Fitting a nanobody to a nuclear transport factor 2 family protein

A histidine stands out on one helix of this binding site, a polar ring among phenylalanines, valines and isoleucines. The target is a nuclear transport factor 2 family protein from an unclassified Flavobacterium, possibly just one domain of it, and the binder is a nanobody. All structures and binding effects here come from computation, not measurement.

Target sequence: MNIKNKQLIKDVFTQVVESTVVDEKIIADFFHPKYQQNVDGVQLDYSGFIQHMKAQKGIISNITVNFRNIVAEDELVFTNHDVIVTKNDGTIIKIHVLGEFRIAEGKIISCDELTRLEQGAPEDHNIGSMTE

Starting nanobody: QVQLVESGGGLVQAGGSLRLSCAASGSNFRALIQGWYRQAPGKQRELVATIDSLGSTNYADSVKGRFTISRDNAKNTVYLQMNSLKPEDTAVYYCRHEGFGLGVLSAYWGQGTQVTVSS

Predicted complex (target, then binder):
Amino acid sequence: MNIKNKQLIKDVFTQVVESTVVDEKIIADFFHPKYQQNVDGVQLDYSGFIQHMKAQKGIISNITVNFRNIVAEDELVFTNHDVIVTKNDGTIIKIHVLGEFRIAEGKIISCDELTRLEQGAPEDHNIGSMTE
Amino acid sequence: QVQLVESGGGLVQAGGSLRLSCAASGSNFRALIQGWYRQAPGKQRELVATIDSLGSTNYADSVKGRFTISRDNAKNTVYLQMNSLKPEDTAVYYCRHEGFGLGVLSAYWGQGTQVTVSS
């Protein structure tokens, strides 16, 4: 169970998080319909997560995730990972993330993440300023 | 559900000052990057100022030296102090918060507050 649950979390980062497209069939394979997330005090359900992912794929050119540690016990998986985000305008953001994932019925049912900005690229006042 | 509420807009004479506020409604929300944008009629929304969670700030050239972005973490509020206002600063001002979760960089926008600078 622990090895399977750790692999599920690694696979969701590869197939969903680092993906350049939003594939709702793939997302449904990984995420329970009752999915709830809490990131730094912001709560989203399944549909809110999909909506935000679709919006951000229009401004992100690359996401790379590097795990420092991943551990599992029963239905829980904890991650300590780094994220590098490259926006279409060339901005690079580096974020350190601690995550708690709960698995039910072989799918992620909850995520609770704390994030810390390690590098926000100084952004010149460019012509390509984004509107959501 | 995060809601951002701007306040402090209004009508002001050229050379005057205004202070805009943006608070997250009913939430312990902590954004990684917060900013102010503005949109004049018929124009694209443009960046005015940003502040990140490390305290680093960035300003549009057109407002540098006149506007100051700041944050009060205890009140979960971001401010834009606008001094030496010019008619060309007339626009709807929007606050934006960026969060990051599960590989998603999420953006939240306020409803906007009108700033009108008369000559």

Numbering runs sequentially along each chain, without an antibody scheme. Every mutation is in the nanobody, and each variant is compared with its parent, the best design so far.

The first variant combines Asn28Phe in CDR1 with Ser106Tyr in CDR3. Asn28 grazes target Asp40 and Gly41, while Ser106 rests against target His52. With both mutations, the modelled complex seems more tightly bound, and this becomes the parent. Phe28 remains peripheral, but Tyr106 spans target His52 and Val42. That added cover may explain the gain, though neither mutation is tested alone.

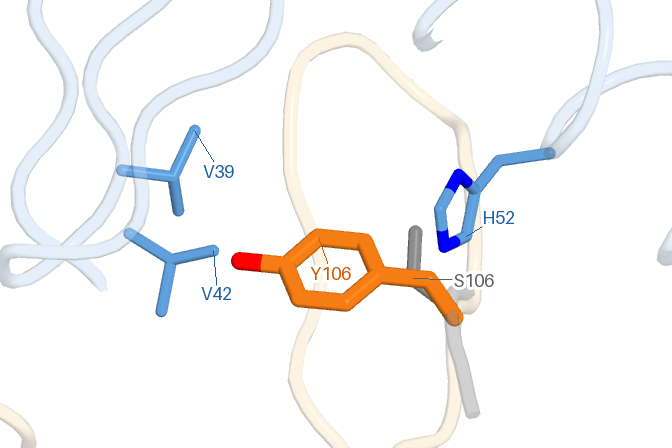
Ser106Tyr beside target Val39, Val42 and His52, with the old side chain gray, the new one orange and target residues blue. Dashes in these pictures mark polar contacts in a single prediction; only those that persist from model to model count as bonds in the text.

Phe100Thr and Gly103Ile both alter CDR3. Phe100 lies on target Val83, Val85 and Ile95, and the Gly103 backbone hydrogen-bonds to target Gln56. With this pair, the binder likely ranks far below the parent in predicted binding. No reliable pose emerges, so lost hydrophobic contact and crowding at the glycine are only possibilities.

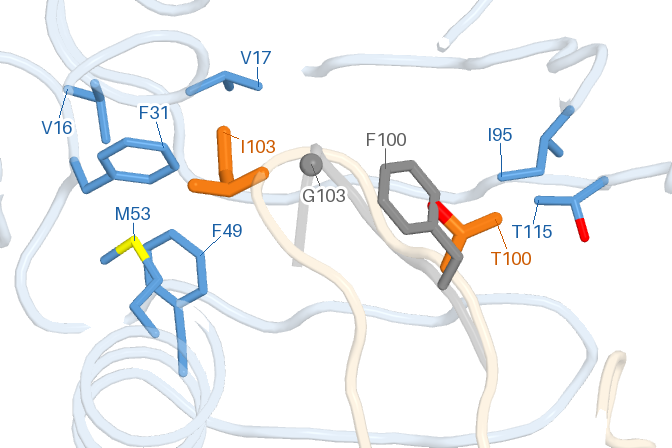
Phe100Thr and Gly103Ile near target Val17, Phe49, Met53 and Ile95.

Leu32Ala, in CDR1, comes with Phe100Leu. Both original side chains touch target Ile95. With these mutations, the modelled binder appears to bind much less tightly. Its placement is again uncertain; shrinking both residues may leave that hydrophobic strand poorly covered.

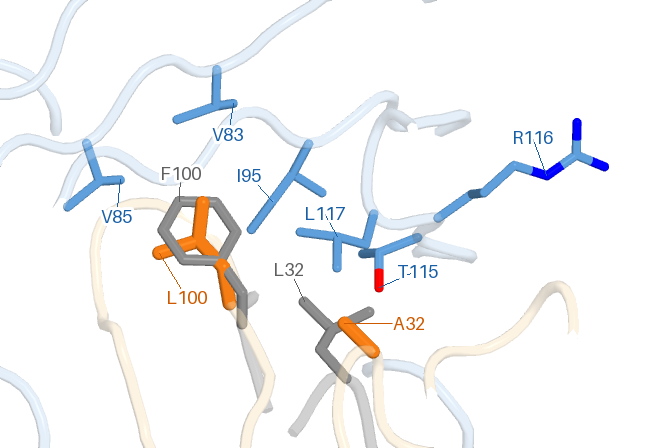
Phe100Leu and Leu32Ala near target Val83, Val85, Ile95 and Leu117.

Phe100Leu is next paired with Leu105Met. CDR3's Leu105 contacts target Ile60 and Lys87, and its backbone hydrogen-bonds to target Gln56. The pair is predicted to reduce affinity relative to the parent. Met105 keeps the bond but leaves Lys87, and Leu100 no longer reaches target Val85. Either loss could matter.

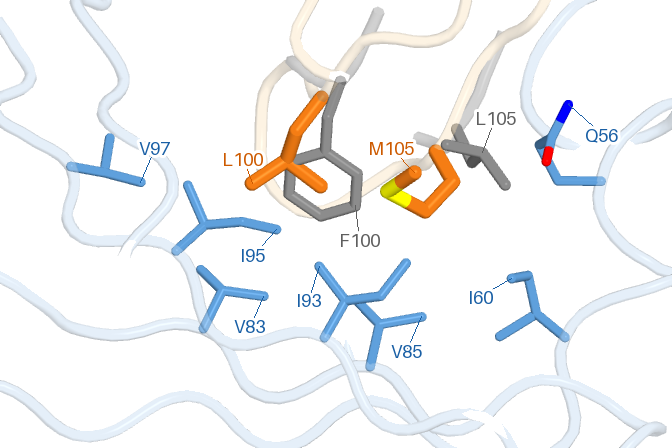
Phe100Leu and Leu105Met with target Gln56, Ile60, Val83, Val85 and Ile95.

Gly103Tyr, made alone, puts a ring on the residue whose backbone bonds to target Gln56. The predicted complex seems far more loosely bound. Tyr103 meets target Val17 and Phe49, but the bond disappears and the binder's Leu102 loses Val17. As the isoleucine variant also suggests, a bulky side chain here probably disrupts the loop's fit.

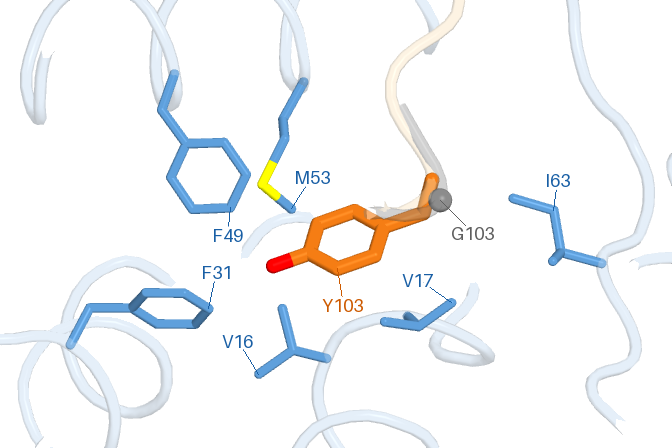
Gly103Tyr among target Val17, Phe31, Phe49 and Met53.

Gly101Asp changes a CDR3 glycine that only brushes target Gln37, Val39 and Glu113. The binder likely ranks below the parent in computed affinity. Asp101 hydrogen-bonds to target Gln37 and His52, yet the pose shifts, and the binder's Arg30 loses its backbone bond to target Asp40. The new bonds apparently do not repay that displacement, or the cost of partly burying a charge.

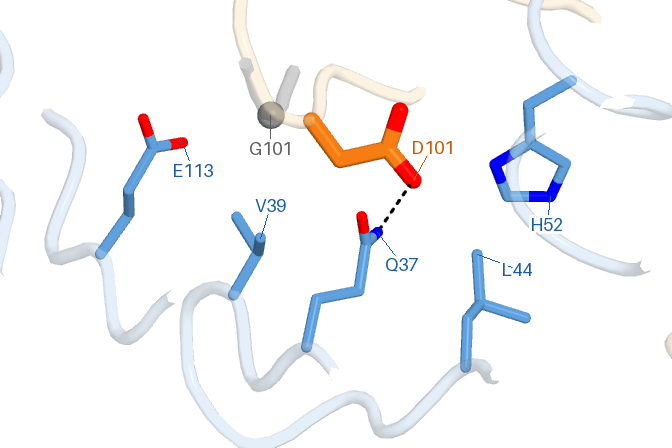
Gly101Asp with target Gln37, Val39, His52 and Glu113.

Ser53Asp in CDR2 accompanies Tyr106Phe. Ser53 skims target Leu117, while Tyr106 covers target Val42 and His52. In the model, this binder appears to bind less tightly. Asp53 now presses on Leu117, and Phe106 adds target Val39. The contacts give no clear explanation, although a carboxylate is a poor partner for leucine.

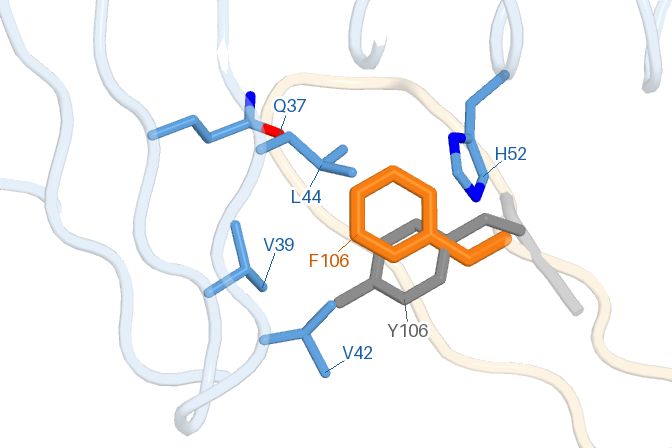
Tyr106Phe near target Gln37, Val39, Val42 and His52.

Gly101His and Tyr108Gly change the glycine near target Glu113 and a CDR3 tyrosine resting on target Val42. Together they are predicted to reduce affinity. His101 hydrogen-bonds to Glu113, but Gly108 makes no lasting contact. As with Asp101, the pose shifts and the binder's backbone bond to target Asp40 goes, suggesting little room at position 101, though losing the tyrosine may contribute.

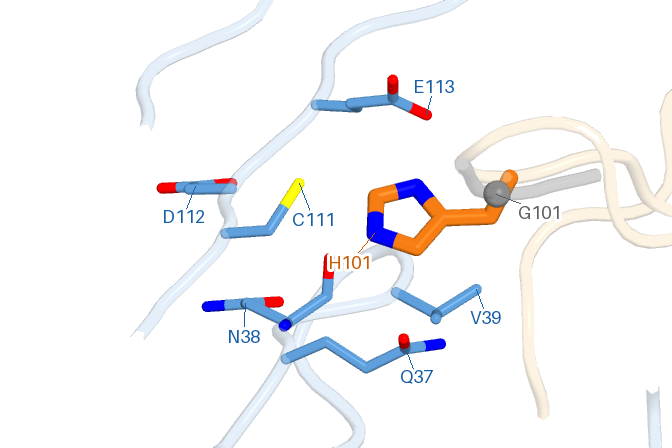
Gly101His beside target Gln37, Val39 and Glu113.

Arg30Tyr and Ser53His replace the CDR1 arginine bonded to the backbone of target Asp40 and the serine near target Leu117. The computed complex seems much more loosely bound. Tyr30 leans on Asp40 without that bond. His53 hydrogen-bonds to the Leu117 backbone, while the binder's Leu54 loses its contact there. Each mutation may displace a more useful interaction.

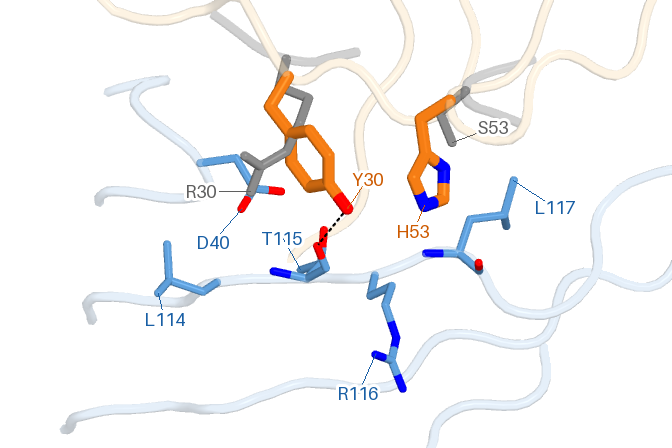
Arg30Tyr and Ser53His with target Asp40, Arg116 and Leu117.

Leu102Phe alters the CDR3 residue nestled among target Phe13, Val17, Phe31, Phe49 and Phe101, with its backbone bonded to target Glu113. The binder likely ranks above the parent in predicted binding, and takes its place. Phe102 keeps these contacts and adds target Val12, Tyr35 and Cys111. Since it is the only mutation, the gain belongs to it, probably because a ring fills this aromatic pocket more completely.

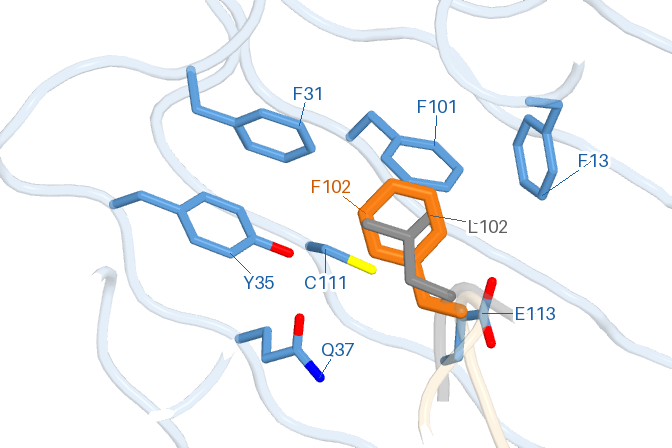
Leu102Phe among target Phe13, Phe31, Tyr35, Phe101 and Cys111.

Gly99His and Val104Ile both enlarge CDR3 residues. Gly99 has no persistent target contact, and Val104 sits against target Phe49 and His52. The modelled binder appears to bind far less tightly. His99 hydrogen-bonds to the target's Val39 backbone and Ile104 reaches target Met53, but the binder's Leu54 loses target Leu117 and Gln119, and its Arg96 approaches target Lys87. The extra bulk may unseat the binder and bring like charges together.

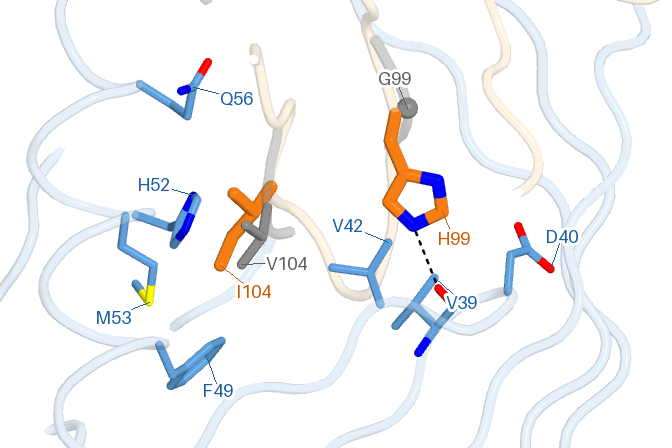
Val104Ile and Gly99His near target Val39, Asp40, Phe49, His52 and Met53.

Ser27Thr in CDR1 joins Leu54Gly in CDR2. Ser27 has no regular partner, whereas Leu54 lies along target Leu117, Glu118 and Gln119. The pair is predicted to lower affinity. Thr27 only grazes target Gly41, and Gly54 holds no contact, making the missing leucine the likelier cause.

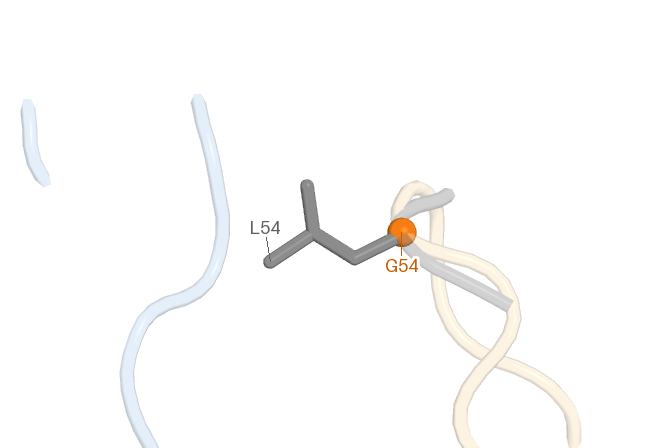
Leu54Gly, with the old binder laid onto the new pose and no target residue close enough to draw.

Leu32Tyr is combined with Phe100Leu. In this parent, Leu32 touches target Ile95 and Leu117, and Phe100 touches target Ile60, Ile63, Val85 and Ile95. The predicted complex seems far more loosely bound, and no dependable pose is found. Leu100 fares worst when position 32 also changes, whether smaller or larger, hinting that leucine suits position 32.

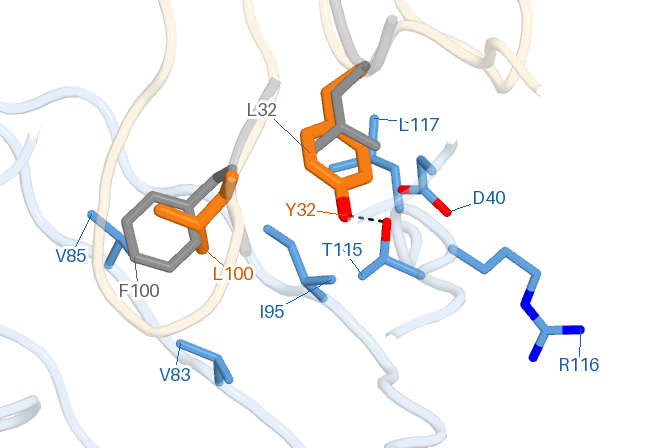
Phe100Leu and Leu32Tyr near target Val85, Ile95 and Leu117.

Leu105Asn comes with Tyr106Phe. Leu105 contacts target Ile59 and backbone-bonds to target Gln56; Tyr106 now hydrogen-bonds to target Gln37 and covers target Val39, Val42 and Leu44. The binder likely ranks below the parent in computed affinity. Asn105 loses both Ile59 and the backbone bond, and Phe106 keeps its packing but lacks the hydroxyl for Gln37. Both changes plausibly cost something.

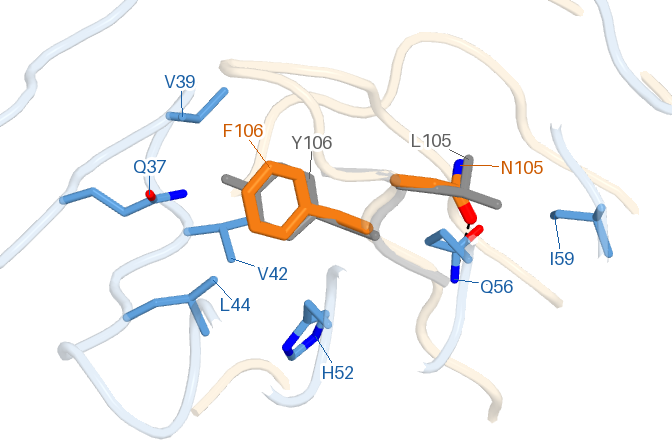
Tyr106Phe and Leu105Asn with target Gln37, Val42, Gln56 and Ile59.

Phe28Asn restores the starting residue, and Val104Gly removes a side chain. Phe28 skims target Asp40 and Gly41, while Val104 rests on target Phe49 and His52. The modelled binder appears to bind more tightly, and both mutations are kept. Asn28 and Gly104 touch the target only lightly, but the pose shifts, and the binder's Arg30 gains a salt bridge to target Asp40 and a hydrogen bond to the target's Thr115 backbone. Glycine may let CDR3 settle differently, although the two mutations cannot be separated.

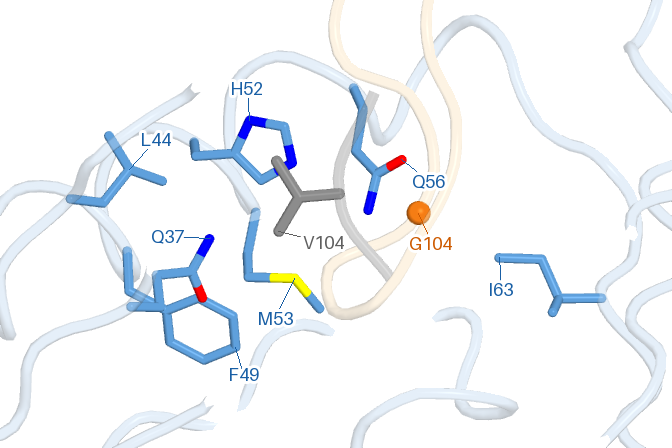
Val104Gly near target Phe49, His52, Gln56 and Ile63.

This variant is the best overall. It differs from the start by Leu102Phe, Val104Gly and Ser106Tyr, and is predicted to bind far better, with a confidently modelled interface.

Final nanobody: QVQLVESGGGLVQAGGSLRLSCAASGSNFRALIQGWYRQAPGKQRELVATIDSLGSTNYADSVKGRFTISRDNAKNTVYLQMNSLKPEDTAVYYCRHEGFGFGGLYAYWGQGTQVTVSS

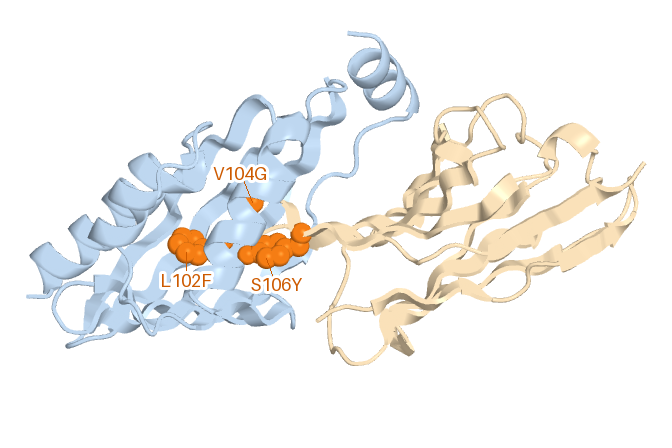
The final complex, with the target pale blue, the binder pale orange and side chains that differ from the start as orange spheres.

The predictions favor an interface centered on CDR3, most clearly with phenylalanine at binder position 102 in the target's aromatic pocket. Evidence from paired mutations also supports binder Phe100 over target Val85 and Ile95, Leu105 against target Ile59 and Ile60, and Tyr106 covering target Val42 and His52 while bonding to Gln37. Outside CDR3, the binder's Leu32 and Leu54 suit target Leu117, and its Arg30 suits target Asp40. The binder's Glu98 pairs with target Lys87, though it is never varied.

Between the large CDR3 side chains, the predictions favor glycine at binder positions 101 and 103, and more tentatively at 99 and 104. They argue against adding bulk there, trimming the hydrophobic anchors, or gaining a side-chain hydrogen bond at the expense of the backbone bonds to target Asp40 and Gln56.